Reviewing a minibinder against an HxlR family transcriptional regulator

The target is a transcriptional regulator of the HxlR family: MNDCSEKCGGRYSYGLAATLSIIAGKWKPLILYFLLDGPKRYGELKRNVHGVSAKVLIQQLKELEADRVLARTDYKEVPPRVDYALTPLGRSLADKIVPLCTWGTENMAEMVNTLAERDRSL

The starting binder has this sequence: DEYSEEEIDAAVAIYLEEYGGLSVEEAIEKYGKTPEARRALRAIEESDDDEVFERALRIVSEEIEAERAQ

This is the structural model for those sequences.
């Protein structure tokens, strides 16, 4: 069991692949990042994750809950009141997303130019 | 708009709790008792329009709650 993780040093790539299976896509890292400042309702997430459709957001929440990086808090009211919040695992992951945001901000101008050049070569 | 933000939040919560693990076919078998409910379940699957999608969720959440009350 431990042989696989220790023998090849490549278990960094194994760990990265596992991480990407949880956060891959445009929306999941953004959702996790927004939840760092506390629990949110669906409508709050929908307004603040700019550009996401309702259908996509709900599917992302379902998947993130299934991966145990966020959880719903049911306040047991009628009608139901539910917040979405990071689990301890989800917070540890979201804390690692913060440096990516910093890197993106610092390199934003170059990334915009690169994307524009890519579209022209098509 | 026909539904408040709180009503939509509640509909999403009900949907994720009850429907979140079902195929569309399974959901229709379980919650598709009326033509309106069946249309709403298909709209959840097929729609790209937020207003249509959220309205469909509200309709389905009402069917789920009606089933629970029985």
């Amino acid at each position: 069991m431990n042989d696989c993780s220790e023998k090849c040093g490549g278990r960094y790539s194994y760990g990265l692949a596992a991480t990407l299976s949880i956060i891959a896509g445009k929306w999941k890292p953004l959702i996790l990042y927004f939840l760092l400042d506390g629990p949110k309702r669906y409508g709050e997430l929908k307004r603040n994750v700019h550009g996401v459709s309702a259908k996509v957001l709900i599917q992302q929440l379902k998947e993130l809950e299934a991966d145990r990086v966020l959880a719903r808090t049911d306040y047991k009211e009628v009608p139901p009141r539910v917040d979405y919040a990071l689990t301890p695992l989800g917070r540890s992951l979201a804390d690692k997303i913060v440096p990516l945001c910093t890197w993106g901000t610092e390199n934003m101008a170059e990334m915009v130019n690169t994307l524009a050049e890519r579209d022209r070569s098509l | 708009d026909e539904y408040s933000e709180e009503e939509i939040d509640a509909a999403v919560a009900i949907y994720l709790e009850e429907y979140g693990g079902l195929s569309v076919e399974e959901a229709i078998e379980k919650y598709g008792k009326t033509p309106e409910a069946r249309r709403a379940l298909r709209a959840i699957e097929e729609s790209d329009d937020d207003e249509v999608f959220e309205r469909a969720l509200r309709i389905v959440s009402e069917e789920i709650e009606a089933e629970r009350a029985q």

Nothing here was measured in an experiment; all structures and effects on binding are computational predictions.

The first variant, E46Q in binder helix 3, is predicted to leave binding essentially unchanged. Glutamate and glutamine both only graze target K55, so the charge here seems to contribute little. The starting design remains the template, the best design so far and the one on which mutations are made.

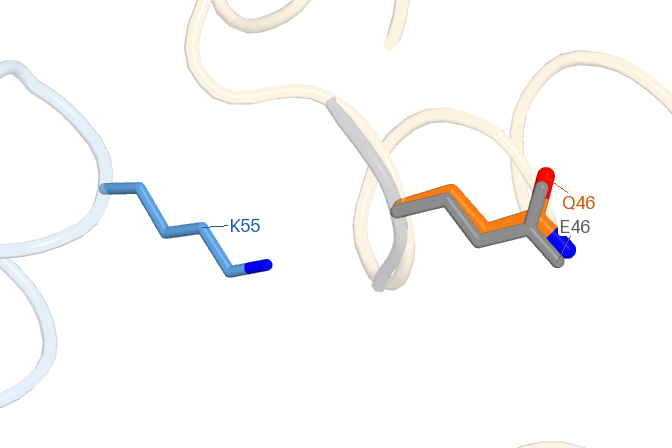
Binder mutation E46Q near target K55, with the old side chain in gray, the new one in orange and the target in blue. In every panel, a dashed line is a polar contact in that particular model; some don't hold up in repeat predictions, and the text doesn't count them.

F53Q, in binder helix 4, is predicted to weaken binding. The phenylalanine lies against target A54, K55 and I58, whereas glutamine loses I58 and hydrogen bonds to the K55 backbone. Elsewhere, binder D48 gains a salt bridge to target K55 and binder L57 reaches target I58, while binder D50 stops resting on target S53 and A54. The new polar interactions apparently do not repay the lost packing.

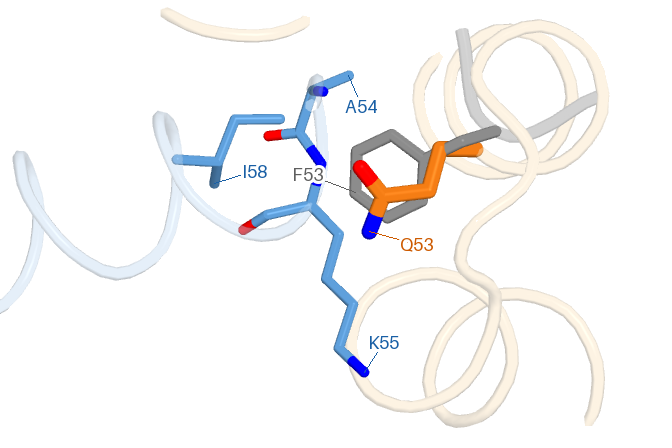
Binder mutation F53Q with target A54, K55 and I58.

Y15A, in binder helix 1, is predicted to weaken binding greatly. The tyrosine rests on target I58, and with alanine the binder can no longer be placed reliably on the target. A methyl group is probably too short to cover this hydrophobic residue as the ring does.

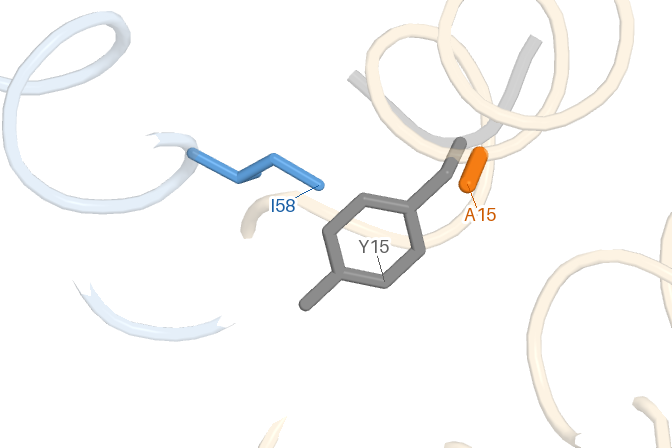
Binder mutation Y15A beside target I58.

With D50N in helix 4, predicted binding weakens sharply. Binder D50 forms a salt bridge with target K46, sits against target S53 and A54, and hydrogen bonds to the A54 backbone. The variant yields no dependable model of the complex. Because asparagine is nearly the same size, the likely requirement is the carboxylate, which can pair with lysine while accepting a backbone hydrogen bond.

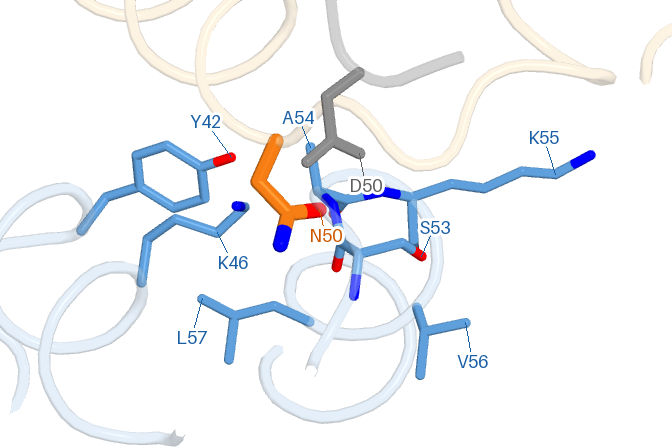
Binder mutation D50N, laid onto the template's pose, with target Y42, K46 and S53 through L57.

The paired charge reversals E46K/E54R are predicted to weaken binding severely. In the template, binder E46 skims target K55, and binder E54 hydrogen bonds to target Y42 and leans on target A54. How the variant would dock is uncertain. Positive charges near target K46 and K55 could be repelled, though the effect cannot be assigned to either mutation alone.

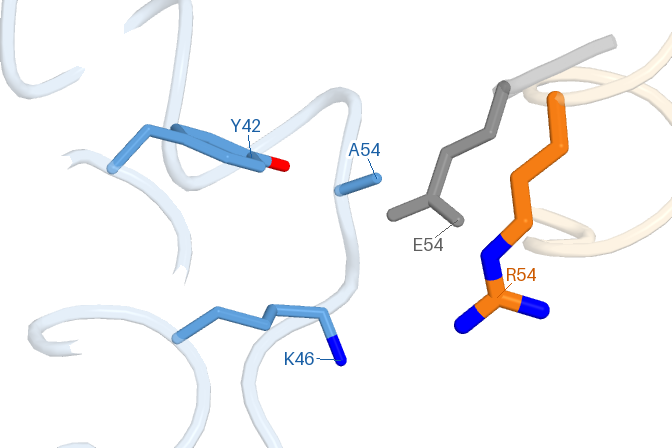
Binder mutation E54R with target Y42, K46 and A54.

A11L/A13D changes helix 1 and is predicted to weaken binding by a wide margin. Binder A11 has no lasting contact with the target, while binder A13 fits against target V82. No trustworthy arrangement emerges for the variant. Burying an aspartate against valine is a plausible cost, but the leucine may also contribute.

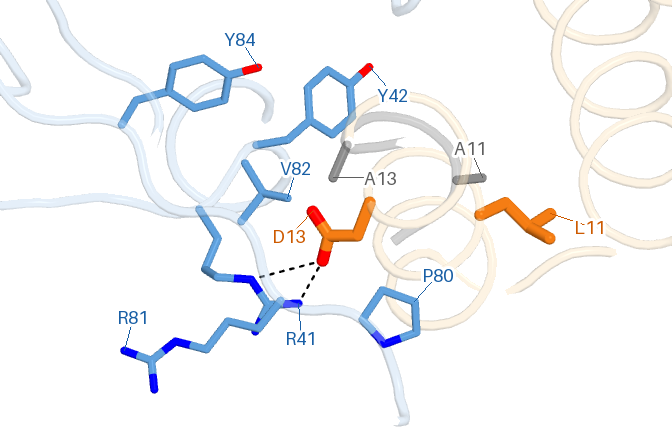
Binder mutations A11L/A13D with target R41, Y42, P80, R81, V82 and Y84.

F53V is predicted to strengthen binding. Valine keeps the contact with target A54 and gives up the ring's contacts with target K55 and I58. Binder D48 gains a salt bridge to target K55, binder E45 trades its backbone hydrogen bond to that lysine for a salt bridge with target K62, and binder L16 shifts from target I58 to L61. The D48 bridge also appears with F53Q, so it is not sufficient by itself. A compact nonpolar side chain may let the surrounding interface settle better. This variant becomes the template.

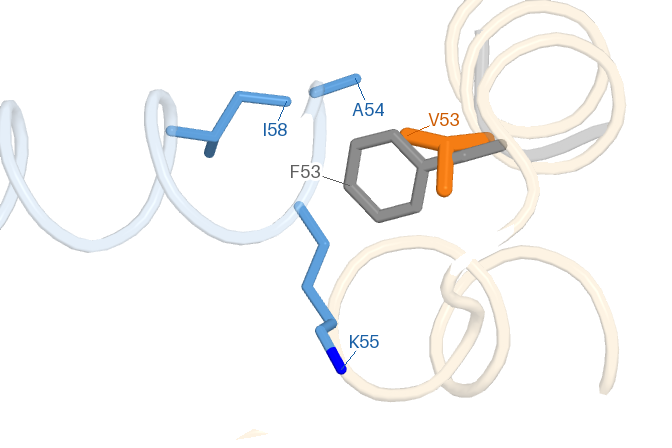
Binder mutation F53V with target A54, K55 and I58.

Adding E17D/R58M is predicted to strengthen binding further. Binder position 17 makes only glancing contact with target R72 as either acid, and binder position 58 has no consistent target contact before or after. The contacts do not explain the gain. Both mutations pass into the template.

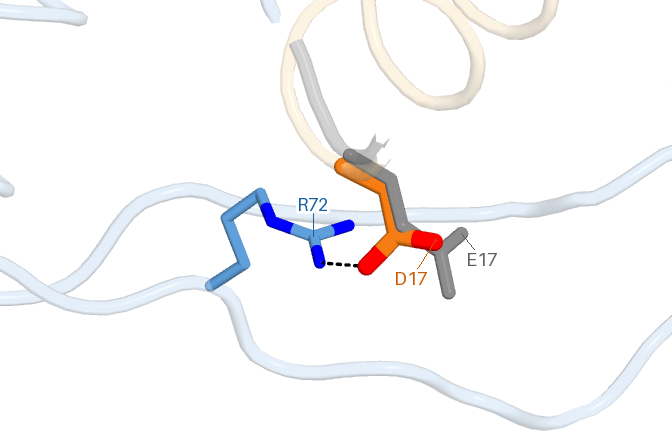
Binder mutation E17D beside target R72.

E6D makes no appreciable difference to predicted binding. The binder's glutamate only brushes target R41, whereas the aspartate forms a salt bridge with it. An ion pair at the rim may gain little over leaving both charges in water. The template keeps E6.

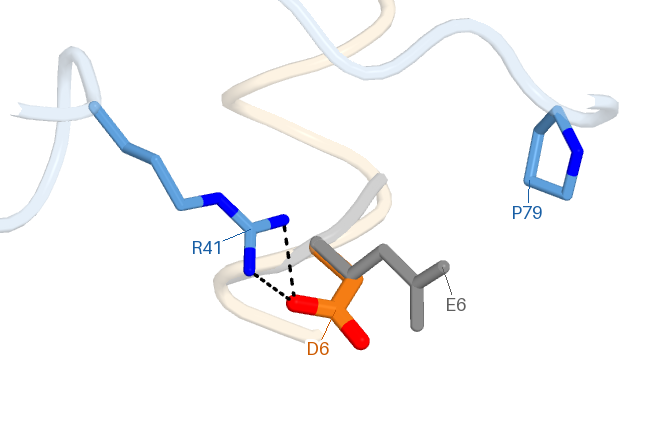
Binder mutation E6D with target R41 and P79.

A13L is predicted to weaken binding substantially. Leucine retains alanine's contact with target V82 and adds both packing and a backbone hydrogen bond to target R72, but binder I14 comes away from target P80. The larger side chain probably props helix 1 out of its close fit, a cost that the added contacts do not offset.

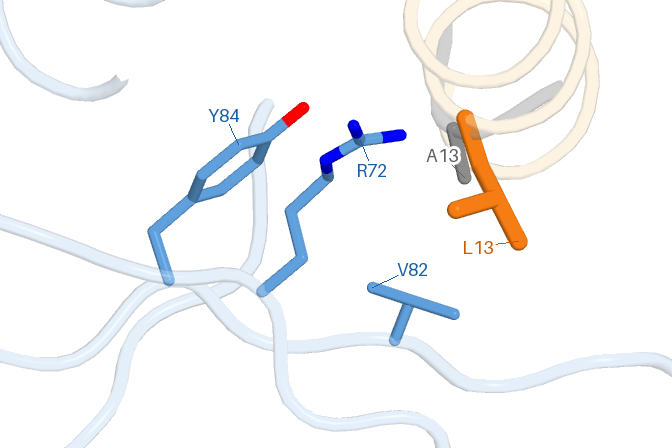
Binder mutation A13L with target R72, V82 and Y84.

For D9A/I14L, the prediction is weaker binding. Binder D9 pairs with target R41 and hydrogen bonds to the backbone of target G43, while alanine does neither and merely grazes target Y42. Binder L14 loses the contact that isoleucine makes with target P80. A new hydrogen bond from the backbone of binder A13 to target R72 apparently fails to compensate, and either mutation could be responsible.

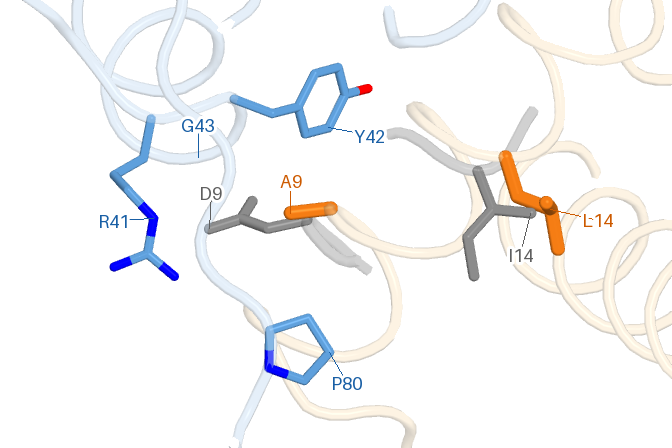
Binder mutations D9A/I14L with target R41, Y42, G43 and P80.

D9N/E45A is predicted to leave binding about where it is. Binder N9 loses the salt bridge to target R41 but preserves the hydrogen bond to the target G43 backbone. Binder E45 has only marginal contact with target K55 and K62 in this template, and alanine still skims K55. Read alongside D9A/I14L, this suggests that the hydrogen bond at position 9 matters more than the charge, although neither variant isolates it. The template is unchanged.

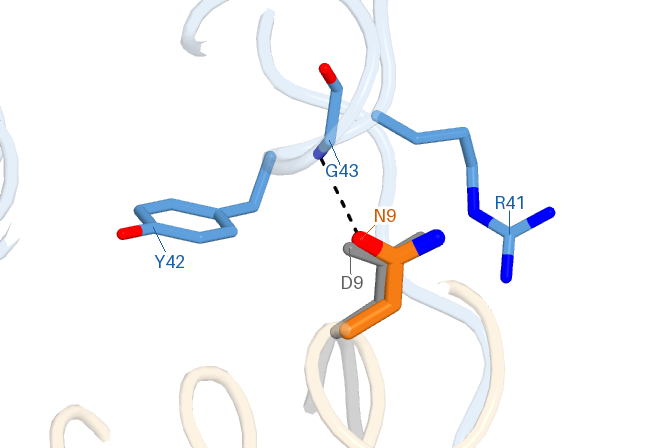
Binder mutation D9N with target R41, Y42 and G43.

D17E/Y19T is predicted to strengthen binding. The restored glutamate at binder position 17 forms a salt bridge with target R72, which the shorter aspartate scarcely reaches. Binder position 19 stays at the fringe of target K62 as either tyrosine or threonine. The longer acid may help, but the opposite exchange is part of an earlier gain, so the benefit may depend on context or come from Y19T. The template takes both mutations.

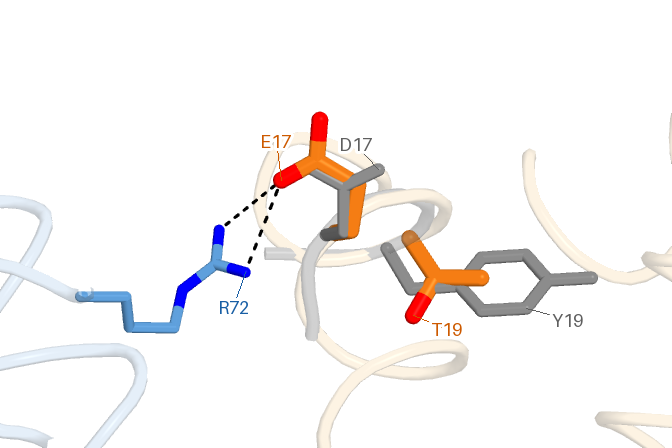
Binder mutations D17E/Y19T with target R72.

Predicted binding holds roughly steady with A13G/E54Y. Binder G13 exchanges alanine's packing against target V82 for faint contacts with target R72, V82 and Y84. Binder E54 has no stable target contact in this template, whereas tyrosine lies against target A54. Binder L16 also gains contact with target R72, and binder I14 loses target P80. The mutations may each be tolerated or may offset one another, and neither is kept.

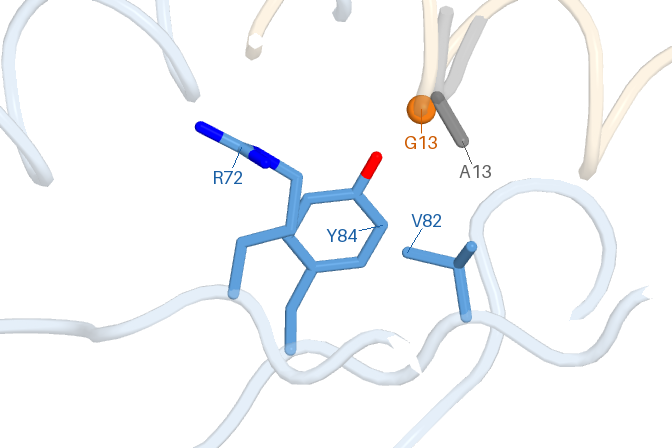
Binder mutation A13G with target R72, V82 and Y84.

V53L is predicted to weaken binding greatly. The binder's valine rests on target A54 alone, while leucine extends to target K55 as well. Both are hydrophobic, so size or shape is the likely cause, with the longer side chain perhaps keeping helix 4 from seating well. The contacts alone do not account for so large a loss.

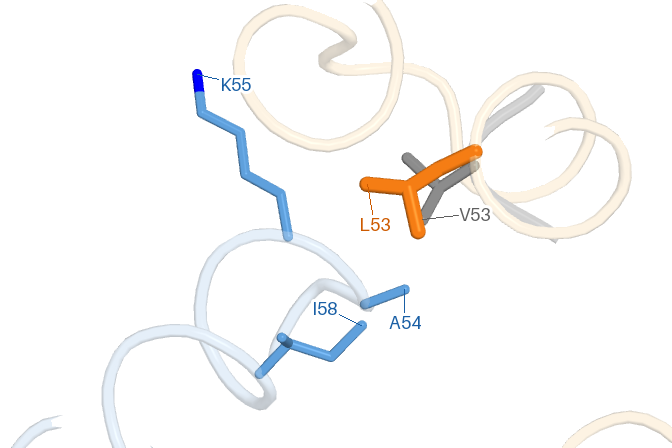
Binder mutation V53L with target A54, K55 and I58.

E5D/V53F is predicted to weaken binding sharply. Binder D5 keeps the salt bridge to target R47 but loses glutamate's packing against target G43. Binder F53 again spans target A54, K55 and I58, and the backbone of binder E45 regains its hydrogen bond to target K55, while binder L57 leaves target I58. This fits a preference for valine at position 53, although E5D may share the cost. The template stands.

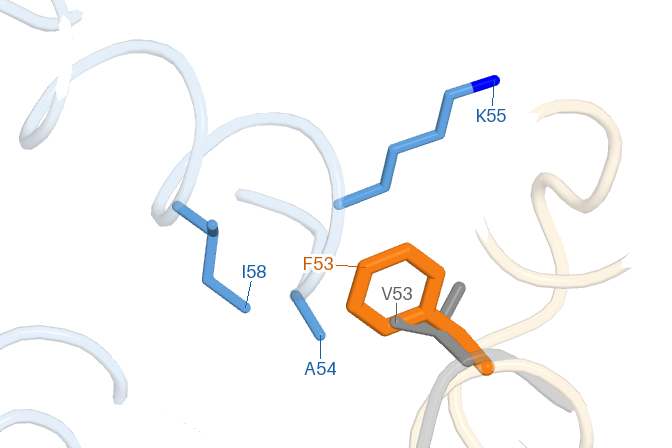
Binder mutation V53F with target A54, K55 and I58.

The best design overall is the template produced by D17E/Y19T. It differs from the start by Y19T/F53V/R58M, since position 17 has returned to glutamate. It is predicted to bind far more strongly than the starting design, and its interface is modelled with confidence.

Its sequence is: DEYSEEEIDAAVAIYLEETGGLSVEEAIEKYGKTPEARRALRAIEESDDDEVVERALMIVSEEIEAERAQ

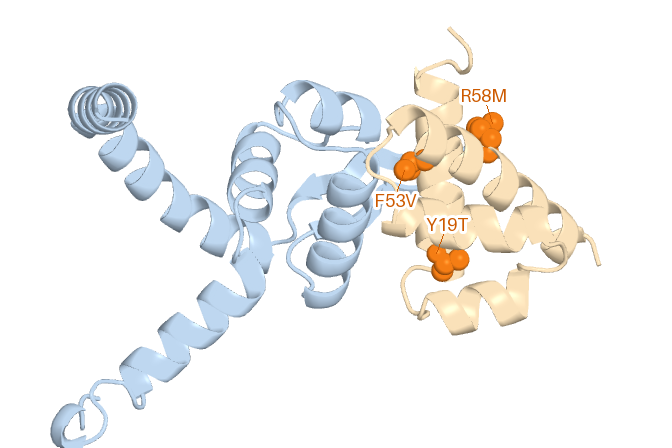
The whole final complex, with the target in pale blue, the binder in pale orange and the side chains of Y19T/F53V/R58M as orange spheres.

The predictions favor a binder whose helix 1 lays a closely fitting, largely nonpolar face on the target. Binder I8 and V12 meet target Y42, binder V12 and Y15 cover target I58, binder A10 and I14 meet target P80, and binder L16 lies against target K62 and Y84. Most of these roles rest on the modelled structure alone, but single mutations support a large side chain such as tyrosine at binder position 15 and a small one such as alanine at position 13, opposite target V82. On helix 4, they favor a compact valine at position 53 against target A54, with binder L57 reaching target I58.

Around this core, the predictions favor acids facing the target's basic residues. The best supported is binder D50, which engages target K46 and the A54 backbone. Binder E5, D9, E17 and D48 pair with target R47, R41, R72 and K55, respectively, though position 9 may chiefly need a hydrogen bond acceptor for the target G43 backbone. The binder changes to avoid are neutralizing D50, truncating Y15, adding bulk at position 13, placing a larger residue than valine at position 53, and making positions 46 and 54 basic together. An added contact is not enough to strengthen predicted binding here, and side chains sized to their sites appear to matter more.